User: The target is an antitoxin Xre/MbcA/ParS-like toxin-binding domain-containing protein from Micrococcaceae, possibly just one domain: MGGSIPESVWAGIEAEFTLPSLDQVRSRITSSVADPEPVMRELVRVFIGEGTFCPGFQFLRNGGLNPAVTDLFKRALDLKIPHNYFAAWMVTASTDLDGGRPVDLINDAGGLLAALEVFARR

The starting binder is a nanobody: QVQLQESGGGSVQAGGSLKLSCAASGRTISDYDMGWFRQAPGQDREFVATISWRGSTFYADSVKGRFTISRDNAKNTGYLQMNSLKPEDTAVYYCAAGYLLGYRPSDDFDYWGQGTQVTVSS

Structure prediction before any mutation:
Amino acid sequence: MGGSIPESVWAGIEAEFTLPSLDQVRSRITSSVADPEPVMRELVRVFIGEGTFCPGFQFLRNGGLNPAVTDLFKRALDLKIPHNYFAAWMVTASTDLDGGRPVDLINDAGGLLAALEVFARR
Amino acid sequence: QVQLQESGGGSVQAGGSLKLSCAASGRTISDYDMGWFRQAPGQDREFVATISWRGSTFYADSVKGRFTISRDNAKNTGYLQMNSLKPEDTAVYYCAAGYLLGYRPSDDFDYWGQGTQVTVSS
């Protein structure tokens, strides 16, 4: 695991899934619940320049967090995978997933956990 | 609160062009995502296009290459340039604004306009 993440990765996430700022996410969640902090603490964050952003692939249509994504992210943190590399991994096709992207296979928790552990060793 | 008012609708012959505007009032919407939707009589509301607060665009397949969504944050206004219009583009067009989290296309916008009629005759 190395090298800088190309700007095209962030542009791709933004175009396909949205890439709201942390402040935008807080504003949206606050309109739905009285206390946003429990949701805010579980967010997958990426750091781009001086800003903090939240890849949109973690949100359900109802505005809540997808536990398949947030649980996978907790495992990534345990494996010491940096935030930005986790997000890039989520949208990158991999031979460990038969050419699929993790984001497209989010309902295969076991397969993704195994692939994440392989990614962490690189 | 944000209020959205569409304008620029009307009647045009097939092959013609129209440019719709969506003027926002109440507060600055430069950090909001914007979208256009349309509804023909007896049909469900259909996604047309979105433009994110960062400027990335996403289009329905039926309009891709013919329609262009844009925004002018200084004027607090969004636009939909519609070229090569077809009779099947006839509908009431709605502007929407809000913070989109996740899935595209999405109709989970906070604010909606009242609509403007577009009629394309053969």

Where do they meet?

Expert: The site spans target Glu14 to Pro20, a helical patch from Gln24 to Arg28, and residues around Phe53 to Arg61. Nanobody numbering is sequential. All structures and outcomes here are computed from predicted interfaces, not measured.

User: The first trial is Trp53→Asn in CDR2, where tryptophan hydrogen-bonds to target Gln24 and packs against it and Phe53. What happens?

Expert: The variant is expected to be a weaker binder, and has no reliable pose. Asparagine can hydrogen-bond but probably cannot replace the ring's broad surface.

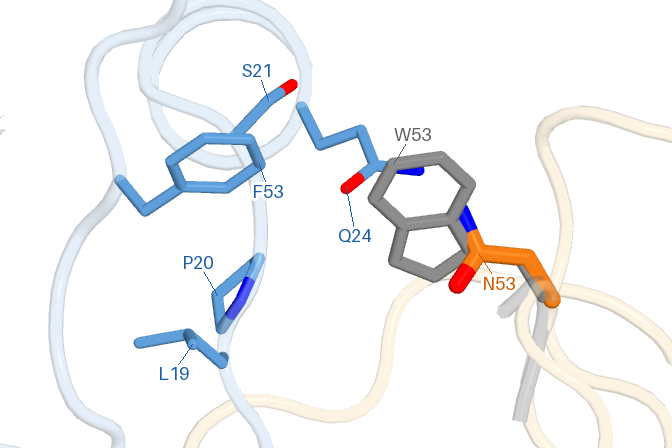
Trp53→Asn near target Gln24 and Phe53, with the old side chain gray, the new one orange and target residues blue. Only one of the repeated predictions is pictured each time, with dashes for its possible hydrogen bonds; the text goes by what most predictions agree on, which may be fewer bonds.

User: What about Tyr99→Arg, Leu101→Met and Gly102→Arg in CDR3? Tyr99 touches target Gln24, Ser27 and Arg28, Leu101 nestles among Pro20, Val25, Arg28 and Phe59, and Gly102's backbone bonds to Thr18.

Expert: Together they make a poorer predicted binder, with uncertain placement. Added positive charge near target Arg28 may be unwelcome, but the three effects cannot be separated.

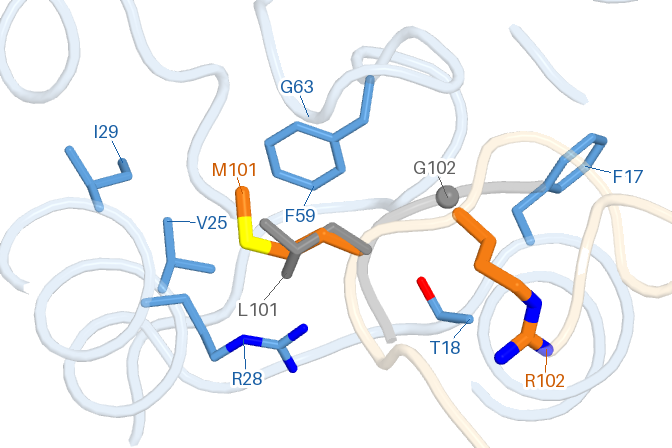
Leu101→Met and Gly102→Arg near target Thr18, Val25 and Phe59.

User: And Pro105→Asp? This CDR3 proline has no consistent target contact.

Expert: That design is far less likely to bind, by the model, and its pose is unresolved. Contacts don't explain this; proline's rigid ring may shape the loop.

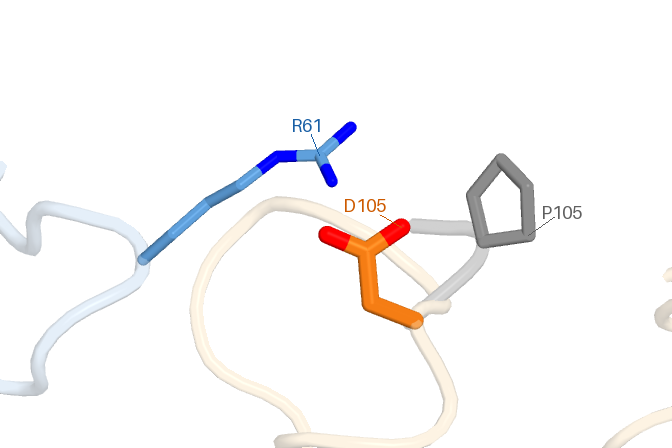
Pro105→Asp, overlaid on the incumbent's pose, near target Arg61.

User: CDR3's Asp108 forms a salt bridge with target Arg28. How does Asp108→Phe fare?

Expert: It is a poorer predicted binder, without a dependable pose. Phenylalanine offers arginine no hydrogen-bonding side chain, which may be the cost.

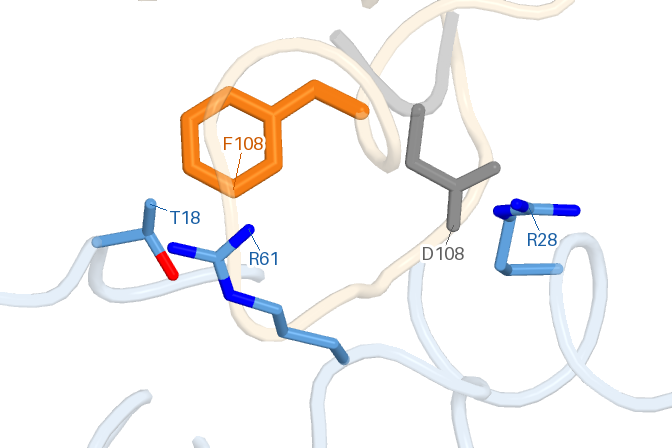
Asp108→Phe, overlaid on the incumbent's pose, near target Arg28 and Arg61.

User: Next come Asp31→Gly, Tyr103→Asn and Arg104→Gln. Asp31, in CDR1, bonds through its backbone to target Gln24. In CDR3, Tyr103 rests against Arg61, while Arg104 pairs with Glu14 and touches Thr18.

Expert: This combination is expected to be a much weaker binder. Its placement is unclear, and lost packing, lost charge or added flexibility could each contribute.

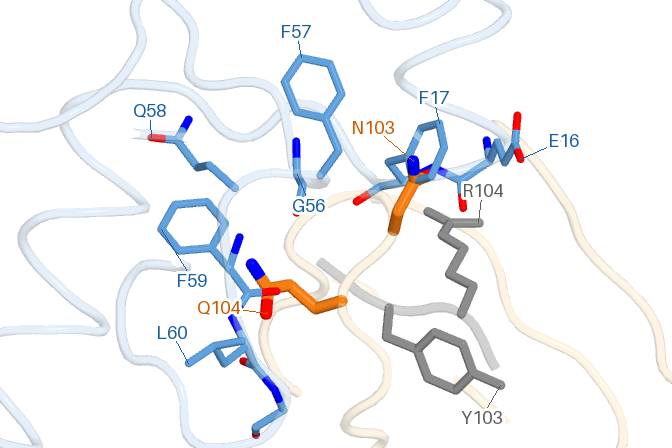
Arg104→Gln and Tyr103→Asn, overlaid on the incumbent's pose, near target Glu16, Phe17 and Arg61.

User: What does Gly102→Arg do alone, at the backbone bond to target Thr18?

Expert: By the model, it is less likely to bind, and no clear pose emerges. The loop may need glycine's small size or backbone freedom to approach the target.

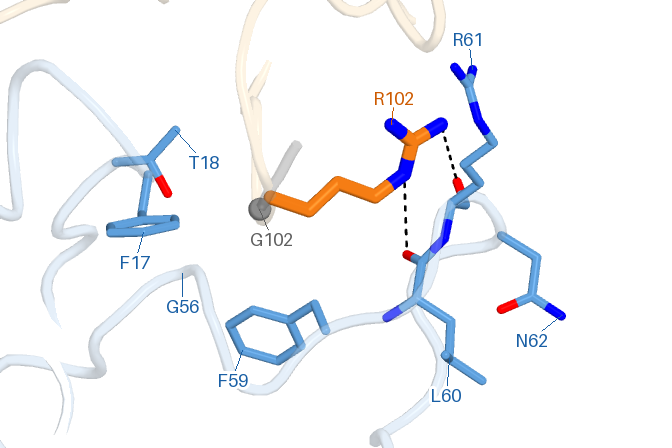
Gly102→Arg near target Phe17, Thr18 and Phe59.

User: Consider Tyr99→Leu, Leu100→Asn and Arg104→Lys. Tyr99 lies along the target's Gln24 to Arg28 patch, Leu100 grazes Thr18 and Pro20, and Arg104 pairs with Glu14.

Expert: The result is a poorer predicted binder with no trustworthy pose. Keeping a positive charge at binder position 104 evidently does not suffice, though no single replacement can be blamed.

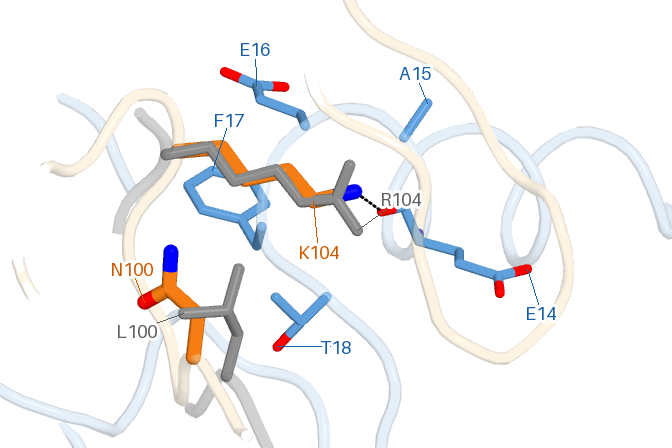
Arg104→Lys and Leu100→Asn near target Glu14, Glu16 and Thr18.

User: How about Trp53→Arg, replacing the ring against target Gln24 and Phe53?

Expert: It is expected to be a weaker binder, again without a settled pose. Both short and long polar replacements fall short, suggesting that aromatic packing matters here.

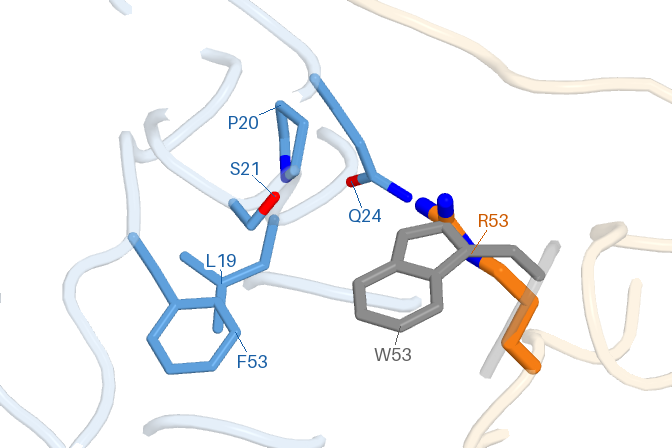
Trp53→Arg near target Pro20, Gln24 and Phe53.

User: And Ser52→Asp, Leu101→Val and Tyr103→Phe? CDR2's Ser52 hydrogen-bonds to target Glu14, Leu101 fills the patch around Val25 and Phe59, and Tyr103 touches Arg61.

Expert: These yield a much poorer predicted binder whose placement is uncertain. Aspartate might repel target Glu14 and valine might underfill the patch, but neither effect is isolated.

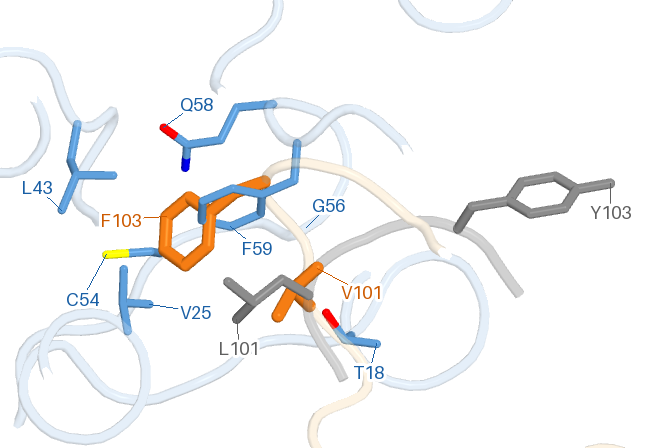
Leu101→Val and Tyr103→Phe, overlaid on the incumbent's pose, near target Val25, Gly56 and Phe59.

User: What about Asp108→Asn, at the salt bridge with target Arg28?

Expert: This design is far more likely to bind, by the model, and becomes the incumbent. Asn108 hydrogen-bonds to target Arg28 through both side chain and backbone, and to the backbone of Arg61. Binder Leu100 gains a backbone bond to Thr18, and Arg104 adds contacts with Glu14 and Ala15, while Tyr103 leaves Arg61. Unlike phenylalanine, the amide keeps a compact polar group here, and it may let CDR3 settle more closely.

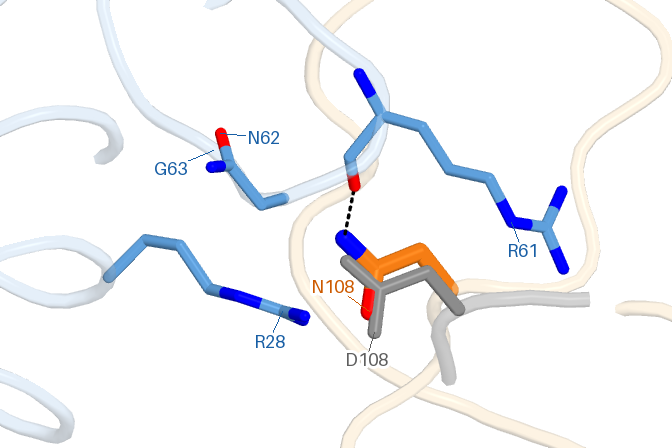
Asp108→Asn near target Arg28 and Arg61.

User: From that incumbent, what do Leu100→Ile, Leu101→Asn and Gly102→Asn do? The backbones of Leu100 and Gly102 bond to target Thr18, Gly102 also bonds to Phe17, and Leu101 occupies its largely hydrophobic patch.

Expert: The variant is expected to be a much weaker binder and lacks a reliable pose. Burying a polar group or straining the backbone could be responsible.

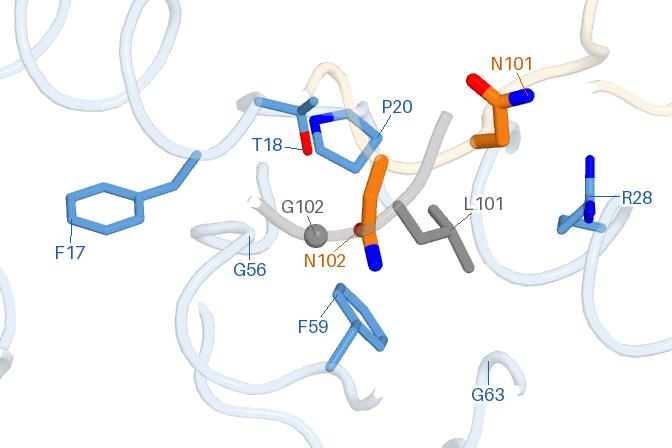
Leu101→Asn and Gly102→Asn, overlaid on the incumbent's pose, near target Thr18, Pro20 and Phe59.

User: And Leu100→Asn alone, where the backbone bonds to target Thr18?

Expert: It is a poorer predicted binder. Asn100 only brushes target Thr18, Pro20 and Arg28. Binder Gly102 also loses its Thr18 bond and Trp53 its packing on target Phe53, despite new contacts elsewhere with Glu14 and Glu16. Leucine probably helps hold the loop in position.

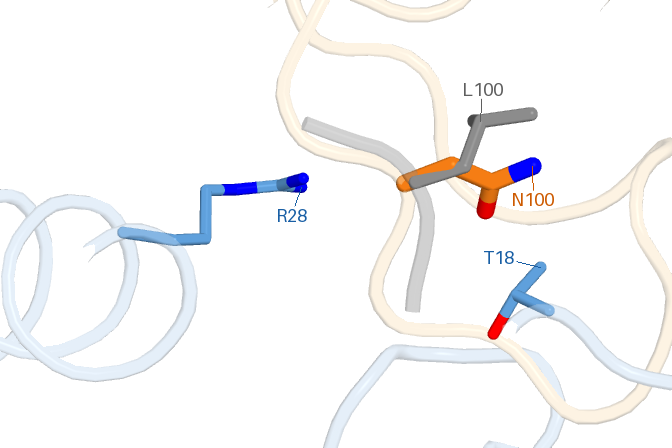
Leu100→Asn near target Thr18 and Arg28.

User: How does Pro105→Asp fare with Asn108 present? The proline still makes no lasting contact.

Expert: Once more, the design is far less likely to bind, by the model, with its pose unresolved. The same result in two backgrounds suggests a role in loop shape, though the added charge could also matter.

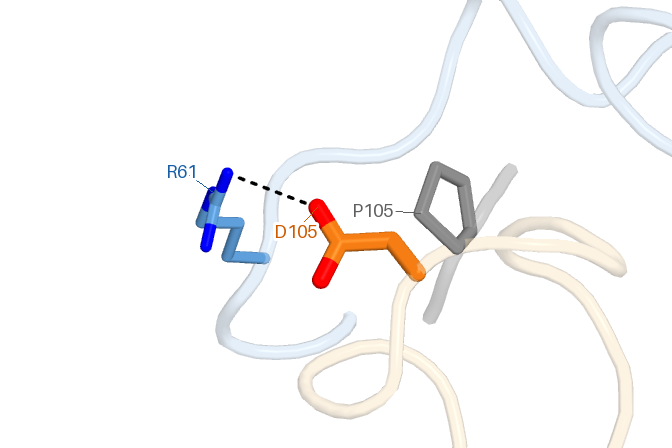
Pro105→Asp near target Arg61.

User: Now take Tyr32→Phe, Arg104→Leu and Asn108→Asp. CDR1's Tyr32 has no regular contact, Arg104 engages target Glu14, Ala15, Glu16 and Thr18, and Asn108 bonds to Arg28 and Arg61.

Expert: This is expected to be a stronger binder, and all three replacements enter the incumbent. Leu104 gives up the salt bridge to target Glu14 but keeps a backbone bond with Glu16 and packs on Glu16 and Thr18. Asp108 restores its salt bridge to Arg28, while Phe32 still makes no steady contact. Binder Ser56 gains packing on Glu14, and Asp110 loses packing on Arg28. Leucine may suit that surface, but the credit cannot be divided. Asn108 is evidently dispensable in this setting.

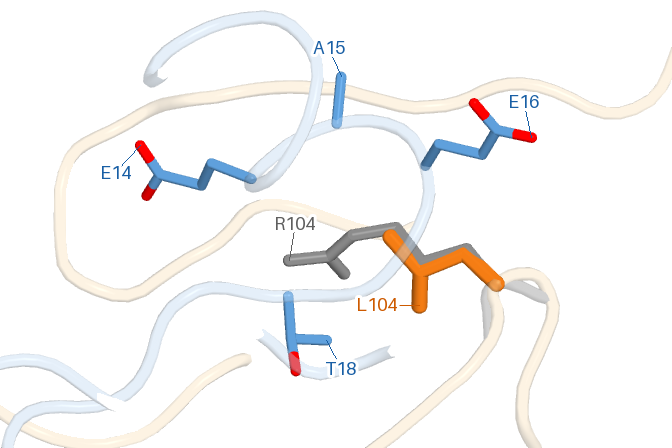
Arg104→Leu near target Glu14, Glu16 and Thr18.

User: What of Phe58→Gln in CDR2, where phenylalanine just skims target Ala15?

Expert: It is about as likely to bind, by the model, so the incumbent stays. Gln58 hydrogen-bonds to the backbone of target Ala15, but binder Ser56 loses its packing on Glu14. The changes may offset each other.

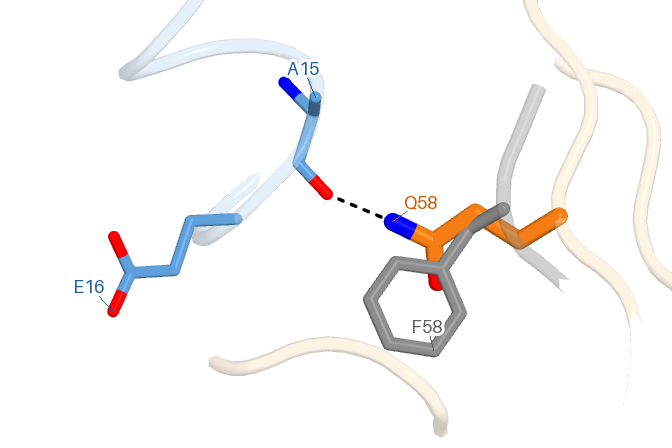
Phe58→Gln near target Ala15 and Glu16.

User: Which design comes out best overall?

Expert: The one differing from the start only by Tyr32→Phe and Arg104→Leu. It is a much better predicted binder than the start, with a moderately confident interface: QVQLQESGGGSVQAGGSLKLSCAASGRTISDFDMGWFRQAPGQDREFVATISWRGSTFYADSVKGRFTISRDNAKNTGYLQMNSLKPEDTAVYYCAAGYLLGYLPSDDFDYWGQGTQVTVSS

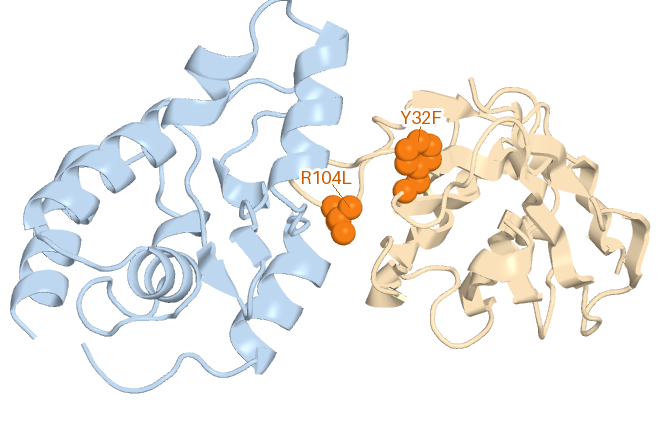
The whole final complex, with the target pale blue, the binder pale orange and side chains differing from the start as orange spheres.

User: What does this target want from a binder?

Expert: The predictions favor a CDR3 whose backbone bonds along target Glu16 to Thr18, supported by leucine at binder position 100, glycine at 102 and proline at 105. They favor Trp53 against target Gln24 and Phe53, and a compact polar side chain, aspartate or asparagine, at binder position 108 facing Arg28, which Asp110 also engages.

In the best design, binder Leu104 covers target Glu16 and Thr18 without needing a charge. Tyr99 lies along the helix, Leu101 fills the patch around Val25 and Phe59, Tyr103 meets Phe17 and Phe57, and Ser52 bonds to Glu14. These positions were only changed in groups, so their individual preferences are less certain.

The predictions argue against asparagine or arginine at binder position 53, asparagine at 100, arginine at 102, aspartate at 105 and phenylalanine at 108.